# Recognizing the mixed surface of a YokE-like PH domain

This site on a YokE-like PH domain-containing protein from Macrococcus posed a familiar chemical problem: its strands and loops set oily side chains beside charged ones. An antibody Fv had to cover the former without stranding the latter away from water or a partner.

Target: MIKTACKIKTFNFRIVNFPGELILDTTSQLIIFNPLLEAAVNSHSIPIDEIETYRFKKSILKSKFEIYYRSEWYTFTDFTDENYLKIISYLEEIKDERHLRMT

Starting antibody: VH: QVQLKESGPGLVAPSQSLSITCTVSGFSLTSYGVNWVRQPPEKGLEWLGMIDSDGDTLYNSALKSRLSITKDNSKSQVFLKMNSLQTDDTARYYCAMEGETNVMAYWGQGTLVTVSA VL: NIMMTQSPSSLAVSAGEKVTMSCKSSQSLYHFILNLIFLAWYQQKPGQSPKLLIYWASNRESGVPDRFTGSGSGTDFTLTINSVQTEDLAVYYCHQDYRGSTFGGGTKLEIK

Computed backbone of the complex, before any changes:
Amino acid sequence: MIKTACKIKTFNFRIVNFPGELILDTTSQLIIFNPLLEAAVNSHSIPIDEIETYRFKKSILKSKFEIYYRSEWYTFTDFTDENYLKIISYLEEIKDERHLRMT
Amino acid sequence: QVQLKESGPGLVAPSQSLSITCTVSGFSLTSYGVNWVRQPPEKGLEWLGMIDSDGDTLYNSALKSRLSITKDNSKSQVFLKMNSLQTDDTARYYCAMEGETNVMAYWGQGTLVTVSA
Amino acid sequence: NIMMTQSPSSLAVSAGEKVTMSCKSSQSLYHFILNLIFLAWYQQKPGQSPKLLIYWASNRESGVPDRFTGSGSGTDFTLTINSVQTEDLAVYYCHQDYRGSTFGGGTKLEIK
């Protein structure tokens, strides 16, 4: 498992964010976001083969990782380390699966 | 024990600017966002805008050209400025602070602003 | 811009009766990955500030009595008060913060 602390954006234009942990589970082939909030939040796991495409922007100021899933873009940002790059590298290695595309 | 208190001018002439201060105690402005909401007499609630813990702002699109929200984290104060007031801007103005769920869990008592010649 | 439509605009019931009020959004309020619905309900008693009752469509805020139940999904939401008390006299507002932030027009509850 590769884990990184970050935030998932809501659709309220980068203003409202939920902190949590982004996880790549290579055994189950899932991407998982676990919110930090103690309230019972049952976030959905994201099957890698259901991700239509992804993109990332590495920047000195702010890095973003975005996935296109179920006809919507989801944004992860405010990474506390560089482990998200390992997640992206894994997706690059398996991208010969026909429906996963980098944009 | 989170408390919010709005302080405003009470009476404002048409075409002038409104300035309201929200003073927050019990929570840090670096951890939670603050919203501004108004309510005309005998009418419903209207969201005006917000400033988040990082200082980023979002405004009601219908009012955006007239609004400015700023804060001073060290004084625990959030400021609403509204330009070009008209009589239909008469309302009770609330500040409301988010909790951990990013939902407006804490409200001030509101301050009445009357726009009249 | 997401519109929020509440119905009815007002109603009156006797203490002990069940009340149901509706809130409809012009767009879905559902965030699939978080599995959350960005819909809240607020109560405003006469002369008071709004008070949060329900967040994320169905979660009761701390200290809110069990008689208050939020439900719904997508665009159609309901606040139910199972056995109305005299202190429940208020206007009830739904609110979305999925995209922008919008209150509904309110439902005024009166006790006969």
């Amino acid at each position: 498992m590769i884990k990184t602390a970050c935030k998932i954006k809501t659709f309220n234009f980068r203003i409202v964010n939920f902190p949590g942990e982004l996880i790549l589970d290579t055994t189950s082939q899932l991407i998982i976001f676990n919110p930090l909030l103690e309230a019972a939040v049952n976030s959905h796991s994201i099957p890698i083969d259901e991700i239509e495409t992804y993109r990332f922007k590495k920047s000195i100021l702010k890095s973003k990782f975005e996935i296109y899933y179920r006809s919507e873009w989801y944004t992860f940002t405010d990474f506390t380390d560089e482990n998200y790059l390992k997640i992206i590298s894994y997706l690059e290695e398996i991208k010969d699966e026909r429906h996963l595309r980098m944009t | 024990q989170v408390q919010l208190k709005e302080s405003g001018p009470g009476l404002v002439a048409p075409s002038q600017s409104l300035s309201i201060t929200c003073t927050v105690s019990g929570f840090s402005l670096t951890s939670y966002g603050v919203n501004w909401v108004r309510q005309p007499p005998e009418k419903g609630l209207e969201w005006l805008g917000m400033i988040d813990s990082d200082g980023d702002t979002l405004y009601n699109s219908a009012l955006k050209s007239r609004l400015s929200i700023t804060k001073d984290n060290s004084k625990s104060q959030v400021f609403l400025k509204m330009n070009s007031l008209q009589t239909d801007d008469t309302a009770r103005y609330y500040c409301a602070m988010e909790g951990e769920t990013n939902v407006m869990a804490y409200w001030g008592q509101g301050t009445l602003v009357t726009v009249s010649a | 811009n997401i519109m929020m439509t509440q119905s009815p605009s007002s109603l009156a019931v006797s203490a002990g009766e069940k009340v149901t009020m509706s809130c409809k959004s012009s767009q879905s309020l559902y965030h699939f990955i978080l599995n959350l619905i960005f819909l809240a309900w607020y109560q405003q008693k006469p002369g008071q500030s709004p008070k949060l009752l329900i967040y994320w469509a169905s979660n009761r805020e701390s200290g809110v009595p069990d008689r208050f139940t939020g439900s719904g999904s997508g665009t159609d939401f309901t606040l139910t008060i199972n056995s109305v008390q005299t202190e429940d006299l208020a206007v009830y507002y739904c609110h979305q913060d999925y995209r922008g932030s919008t209150f509904g027009g309110g439902t005024k509850l009166e006790i006969k």

All structures and binding changes came from computer prediction rather than experiment. H: and L: mark the antibody's heavy and light chains, and unprefixed residues belong to the target. Numbering is sequential along each chain. Each step was made on, and compared with, the best design so far, called the baseline.

## 1. Positions L:31 and L:97

The first substitutions were H to D at position L:31 in CDR-L1 and D to E at L:97 in CDR-L3. The histidine had packed against F11 and Y74, and the aspartate's backbone had hydrogen-bonded to N12. The pair was predicted to bind more tightly and became the baseline.

L:D31 formed a salt bridge with R14 and a hydrogen bond to Y74, despite lying near acidic E72, while L:E97 grazed R14 and I15. The pose shifted, and H:D52 and H:D54 gained salt bridges to K9. Better charge pairing probably helped, but neither substitution could be credited alone.

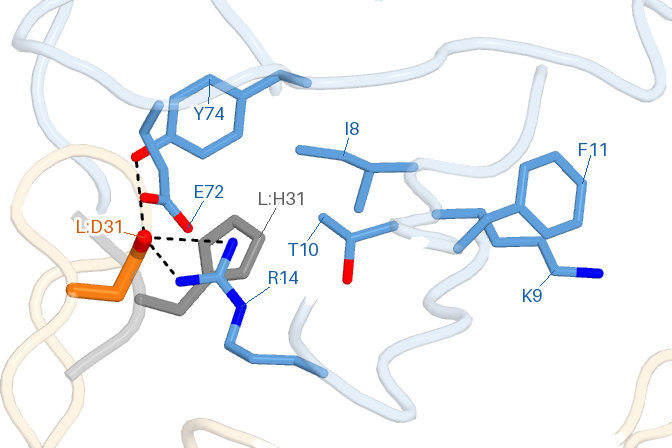
H to D at L:31 near F11, R14, E72 and Y74, with the old side chain gray, the new one orange and target residues blue. In every panel, a dashed line is a polar contact in that particular model; some don't hold up in repeat predictions, and the text doesn't count them.

## 2. Positions H:101 and H:102

In CDR-H3, T to F at position H:101 accompanied N to M at H:102. The threonine had brushed F18; the asparagine had touched N17 and F18 and hydrogen-bonded to the N17 backbone. Computed binding fell sharply.

The phenylalanine found no lasting partner, and the methionine lay against R14, V16 and F18. Added nonpolar surface apparently could not offset the lost hydrogen bond and K9 salt bridges.

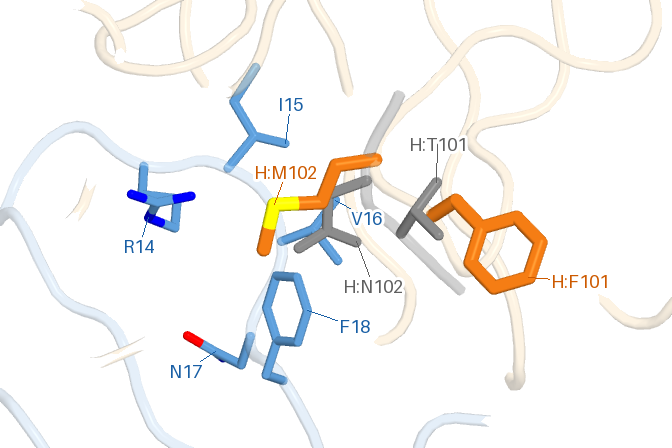
T to F at H:101 and N to M at H:102, with R14, V16, N17 and F18.

## 3. Positions H:58 and H:98

L to A at position H:58 was combined with E to N at H:98. The leucine had rested on I15, which the glutamate only skimmed. The design ranked far lower.

The alanine met F13, the asparagine held no contact, and H:N102 moved its hydrogen bond from the N17 backbone to V16. Reduced cover over I15 may have contributed.

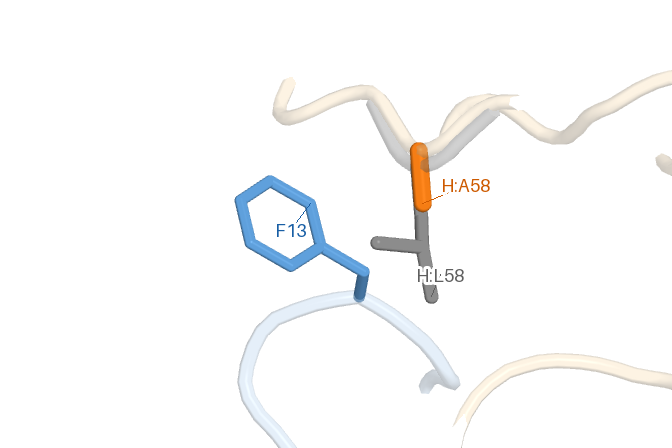
L to A at H:58 beside F13, with the old binder laid onto the new pose.

## 4. Position L:33

The substitution was I to L at position L:33, where isoleucine had packed against I46, Y69 and Y74 and shared a backbone hydrogen bond with H44. Predicted affinity was higher, and this became the baseline.

Leucine kept all but the Y69 contact, and L:E97 settled against I15. Moving the side chain's branch outward may have eased the fit, although the contacts offered no clear explanation.

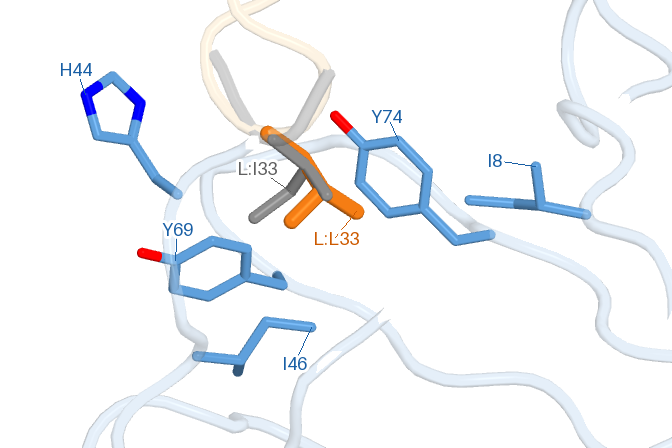
I to L at L:33 among H44, I46, Y69 and Y74.

## 5. Position L:34

Next came L to M at position L:34, whose leucine had lain against V16 and F18. The variant was predicted to bind more weakly.

Methionine touched I8, F18 and P35, while CDR-L3 lost a hydrogen bond to E72 and packing on F13. The longer, more flexible chain probably fitted this nonpolar patch less well.

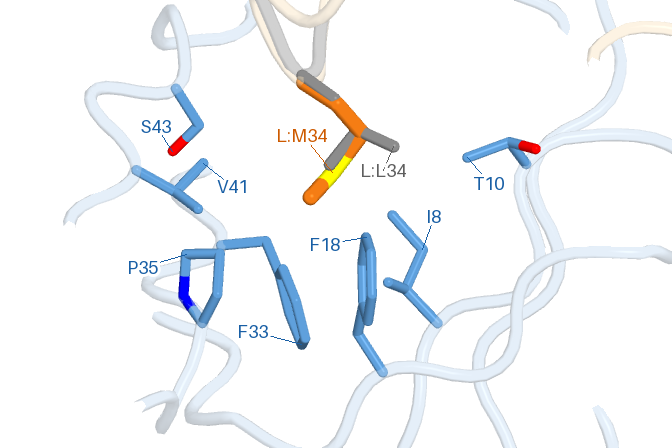
L to M at L:34 near I8, F18 and P35.

## 6. Positions H:102 and L:56

N to E at position H:102 was paired with W to M at L:56 in CDR-L2. The asparagine had bonded to the N17 backbone, and the tryptophan had covered F18, A39 and V41. Computed binding dropped steeply.

Glutamate touched V16 and F18 without the hydrogen bond, and methionine reached only F18. Either a charge against oily residues or the missing ring could have been responsible.

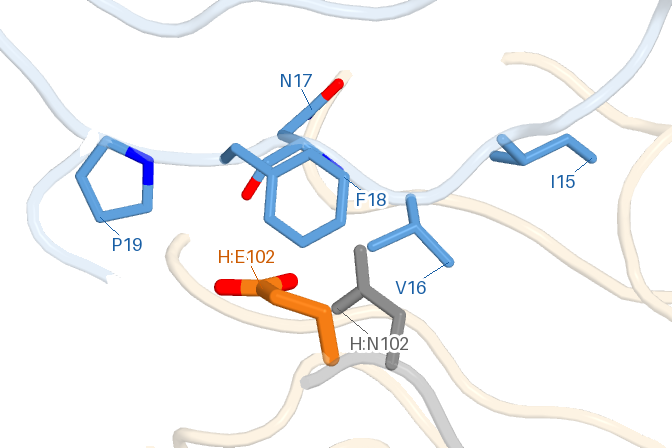
N to E at H:102 beside V16, N17 and F18.

## 7. Position H:100

This step made E to L at position H:100. The glutamate had packed on L37 and E38 and hydrogen-bonded to the E38 and A39 backbone, despite the nearby negative charge of E38. The design ranked lower.

Leucine touched P19 and L37 but could not form those bonds, and both antibody hydrogen bonds to N17 vanished. The polar grip seemed worth more than relief from repulsion.

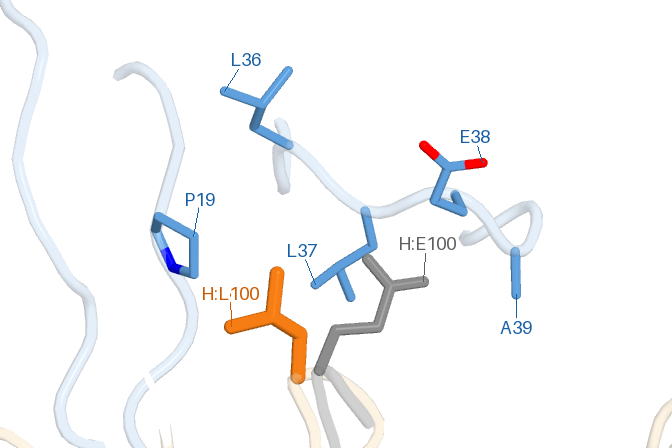
E to L at H:100 with P19, L37, E38 and A39.

## 8. Positions H:53 and L:55

S to G at position H:53 in CDR-H2 went with Y to L at framework position L:55. The serine had hydrogen-bonded to N17; the tyrosine had just reached A39. Predicted affinity was lower.

Neither replacement kept a stable contact, and H:E100 lost its bonds to E38 and A39. That indirect loss may have mattered.

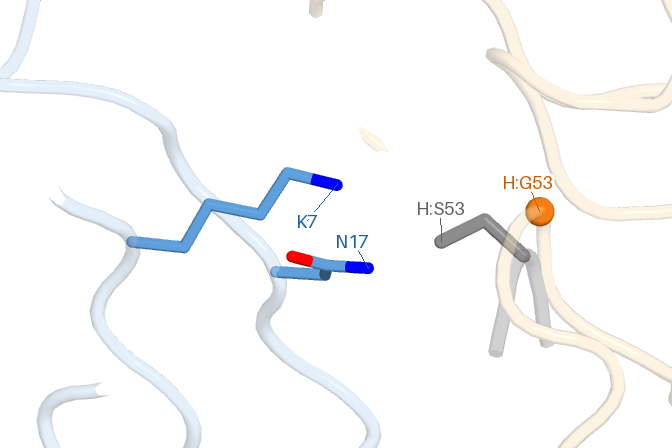
S to G at H:53 near K7 and N17.

## 9. Position L:98

Y to F at position L:98 altered a residue that had packed on I15 and hydrogen-bonded to E72. Computed binding was essentially unchanged, and the baseline was kept.

The ring still met I15, suggesting that the hydroxyl contributed little, perhaps because water could serve E72 equally well.

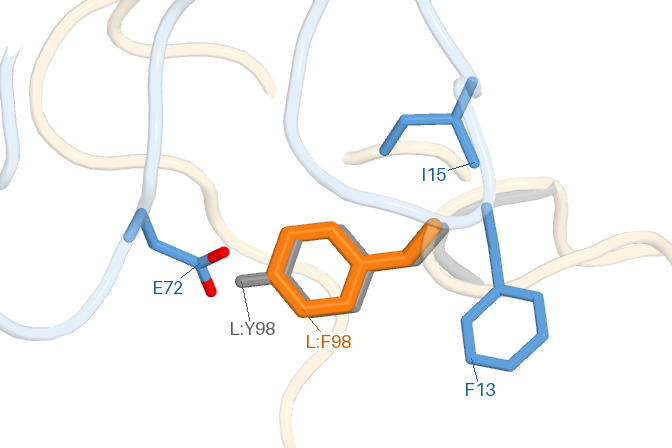
Y to F at L:98 with F13, I15 and E72.

## 10. Positions H:101 and L:97

T to I at position H:101 was joined by E to D at L:97, a reversion. The threonine had grazed F18 and A39, and the glutamate had packed on I15. Computed binding went down.

Isoleucine merely brushed F18, and aspartate left I15 for a faint contact with R14. The shorter acid may have lacked reach, though its effect was not isolated.

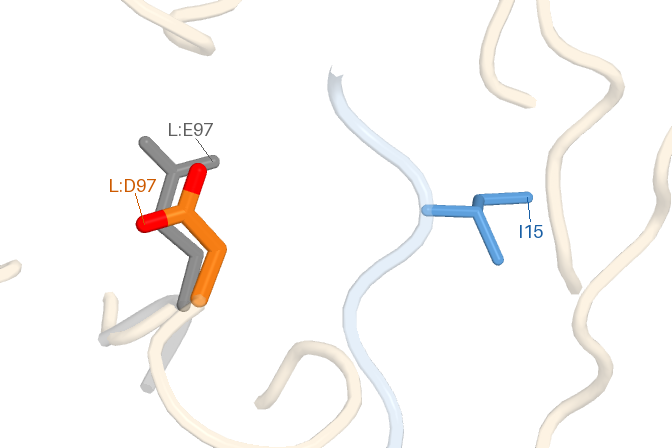
E to D at L:97 beside I15.

## 11. Positions H:53 and L:32

The substitutions were S to L at position H:53 and F to Y at L:32. The serine had bonded to N17; the phenylalanine had packed on H44 and R70, its backbone bonding to H44. The design ranked about level and was not adopted.

Leucine packed against N17, and tyrosine preserved the old contacts. The serine's hydrogen bond thus appeared replaceable.

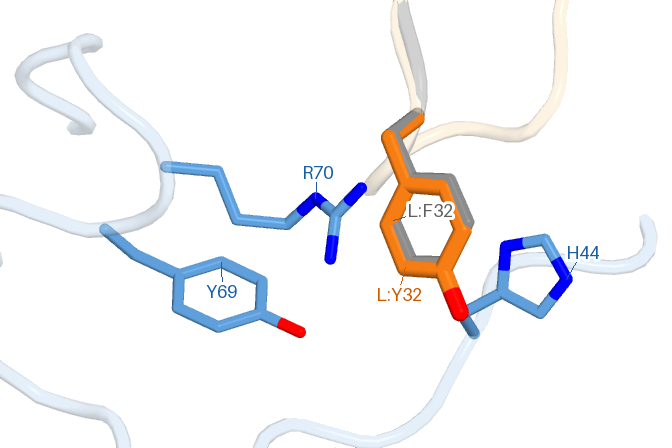
F to Y at L:32 with H44, Y69 and R70.

## 12. Positions L:38 and L:99

F to W at position L:38 came with R to K at L:99. The phenylalanine had covered I15 and V16; the arginine had touched F13 and formed a salt bridge with E72. The pair was predicted to bind more weakly.

Tryptophan lay on V16 and F18, lysine kept F13 but lost E72, and L:D31 left Y74. Extra ring bulk and the missing salt bridge were both plausible causes.

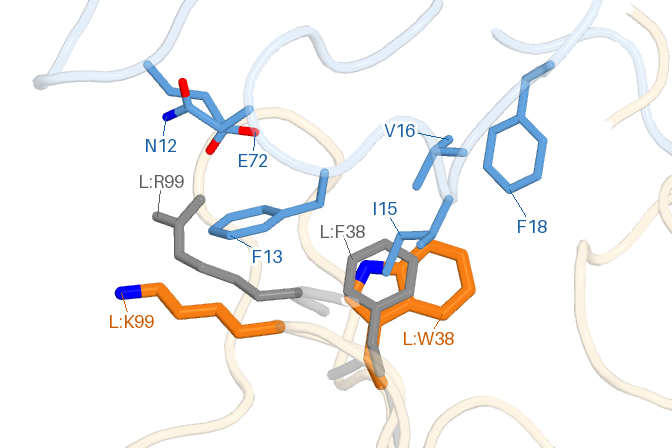
F to W at L:38 and R to K at L:99, with F13, I15, V16, F18 and E72.

## 13. Positions H:54 and H:102

D to E at position H:54 accompanied N to P at H:102. The aspartate had paired with K7, K9 and K62, and the asparagine with the N17 backbone. Predicted affinity was much lower.

Glutamate retained only K62 of those lysines, and proline touched V16, F18 and L37 without hydrogen bonding. All three replacements of H:N102 had lost its N17 bond, implicating it, although each came with another substitution.

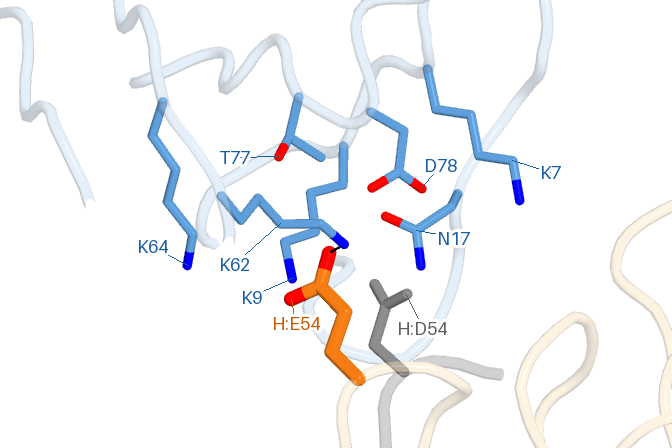
D to E at H:54 among K7, K9, K62 and D78.

## 14. Position L:32

F to Y at position L:32, the ring against H44 and R70, was now tested alone. Computed binding held about steady, so phenylalanine remained.

Tyrosine made the same contacts, and its hydroxyl apparently found no useful partner.

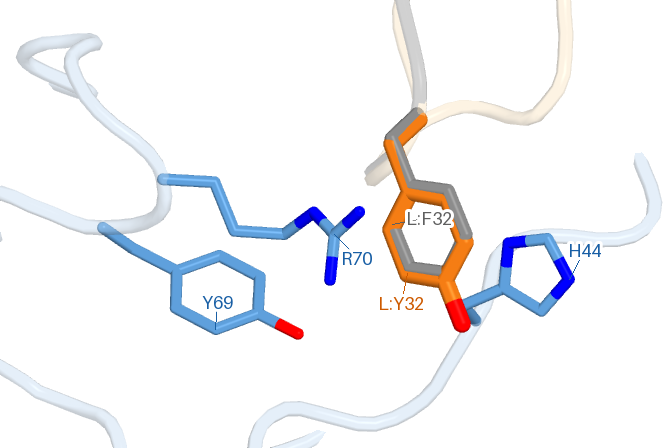
F to Y at L:32 beside H44 and R70.

## 15. Position H:57

T to H at position H:57 replaced a CDR-H2 residue with no persistent target contact. The ranking hardly moved, and the baseline stood.

Histidine also stayed clear of the target, which probably explained the indifference.

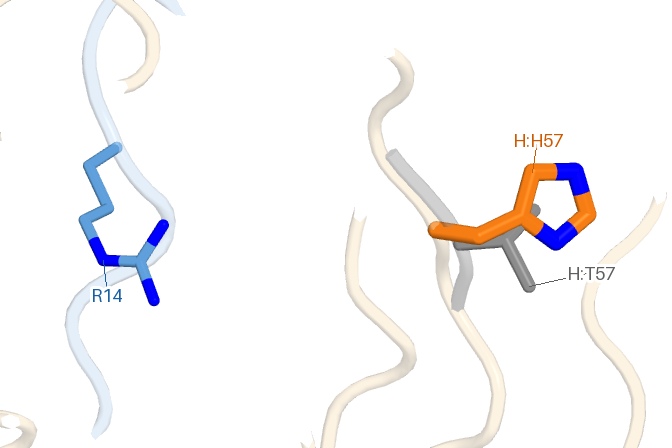
T to H at H:57, shown with R14.

## 16. Position L:56

W to I at position L:56 replaced the ring spanning F18, A39 and V41. The variant was predicted to bind far more weakly.

Isoleucine scarcely reached A39, and several heavy-chain contacts disappeared. Together with the earlier methionine, this suggested that the patch needed a broad side chain as well as a nonpolar one.

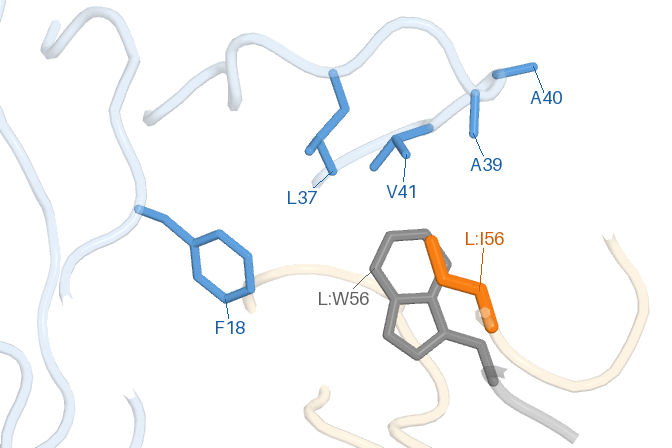
W to I at L:56 with F18, A39 and V41.

## 17. Position L:34

L to D at position L:34 changed the leucine resting on V16 and F18. The design ranked far lower.

No reliable pose emerged, so new contacts could not be assigned. Burying a carboxylate among nonpolar residues would probably have cost water bonds with nothing to replace them.

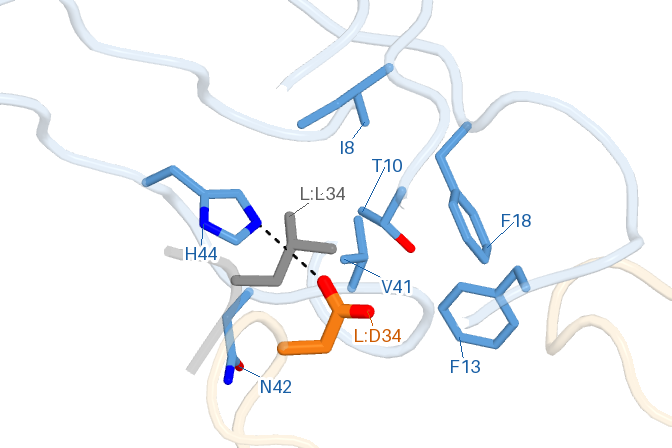
L to D at L:34 near I8, F18 and V41.

## 18. Position L:33

L to N at position L:33 replaced the leucine that packed on I46 and Y74 and shared a backbone bond with H44. Computed binding went down greatly.

The pose was again too uncertain to interpret. Asparagine resembles leucine in shape, so its polarity was the likely problem.

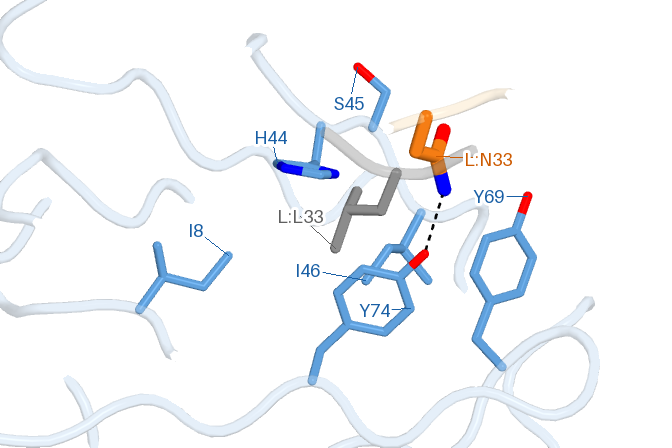
L to N at L:33 with H44, I46 and Y74.

## What the predictions favored

The best design came from step 4 and carried H to D at L:31, I to L at L:33 and D to E at L:97. It ranked far above the start, with a confidently modelled interface.

Final antibody: VH: QVQLKESGPGLVAPSQSLSITCTVSGFSLTSYGVNWVRQPPEKGLEWLGMIDSDGDTLYNSALKSRLSITKDNSKSQVFLKMNSLQTDDTARYYCAMEGETNVMAYWGQGTLVTVSA VL: NIMMTQSPSSLAVSAGEKVTMSCKSSQSLYDFLLNLIFLAWYQQKPGQSPKLLIYWASNRESGVPDRFTGSGSGTDFTLTINSVQTEDLAVYYCHQEYRGSTFGGGTKLEIK

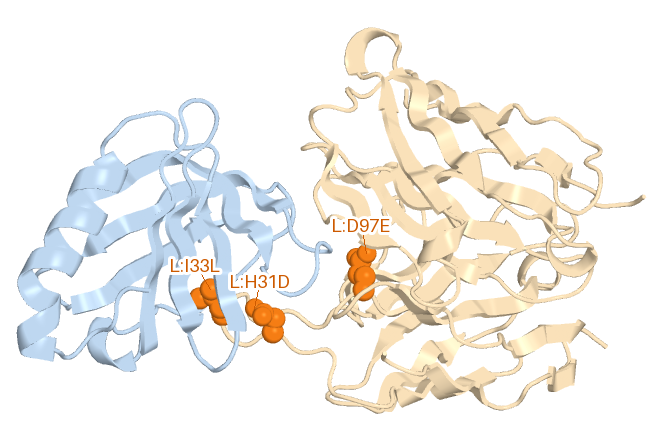
The whole final complex, with the target pale blue, the binder pale orange and side chains differing from the start as orange spheres.

The predictions favored a closely fitted nonpolar center: leucine at L:33 against I46 and Y74, leucine at L:34 against V16 and F18, and tryptophan at L:56 across F18, A39 and V41. Around it, they favored H:E100 bonding to the E38 and A39 backbone. Evidence from paired substitutions also supported H:N102 at N17, H:D54 among the lysines, L:D31 at Y74, L:E97 at I15 and L:R99 at E72.

Either tyrosine or phenylalanine served at L:32 and L:98, and H:57 tolerated histidine. The changes to avoid, by these predictions, were polar groups at L:33 or L:34, a smaller side chain at L:56, and nonpolar replacements for side chains that bonded to the target's backbone.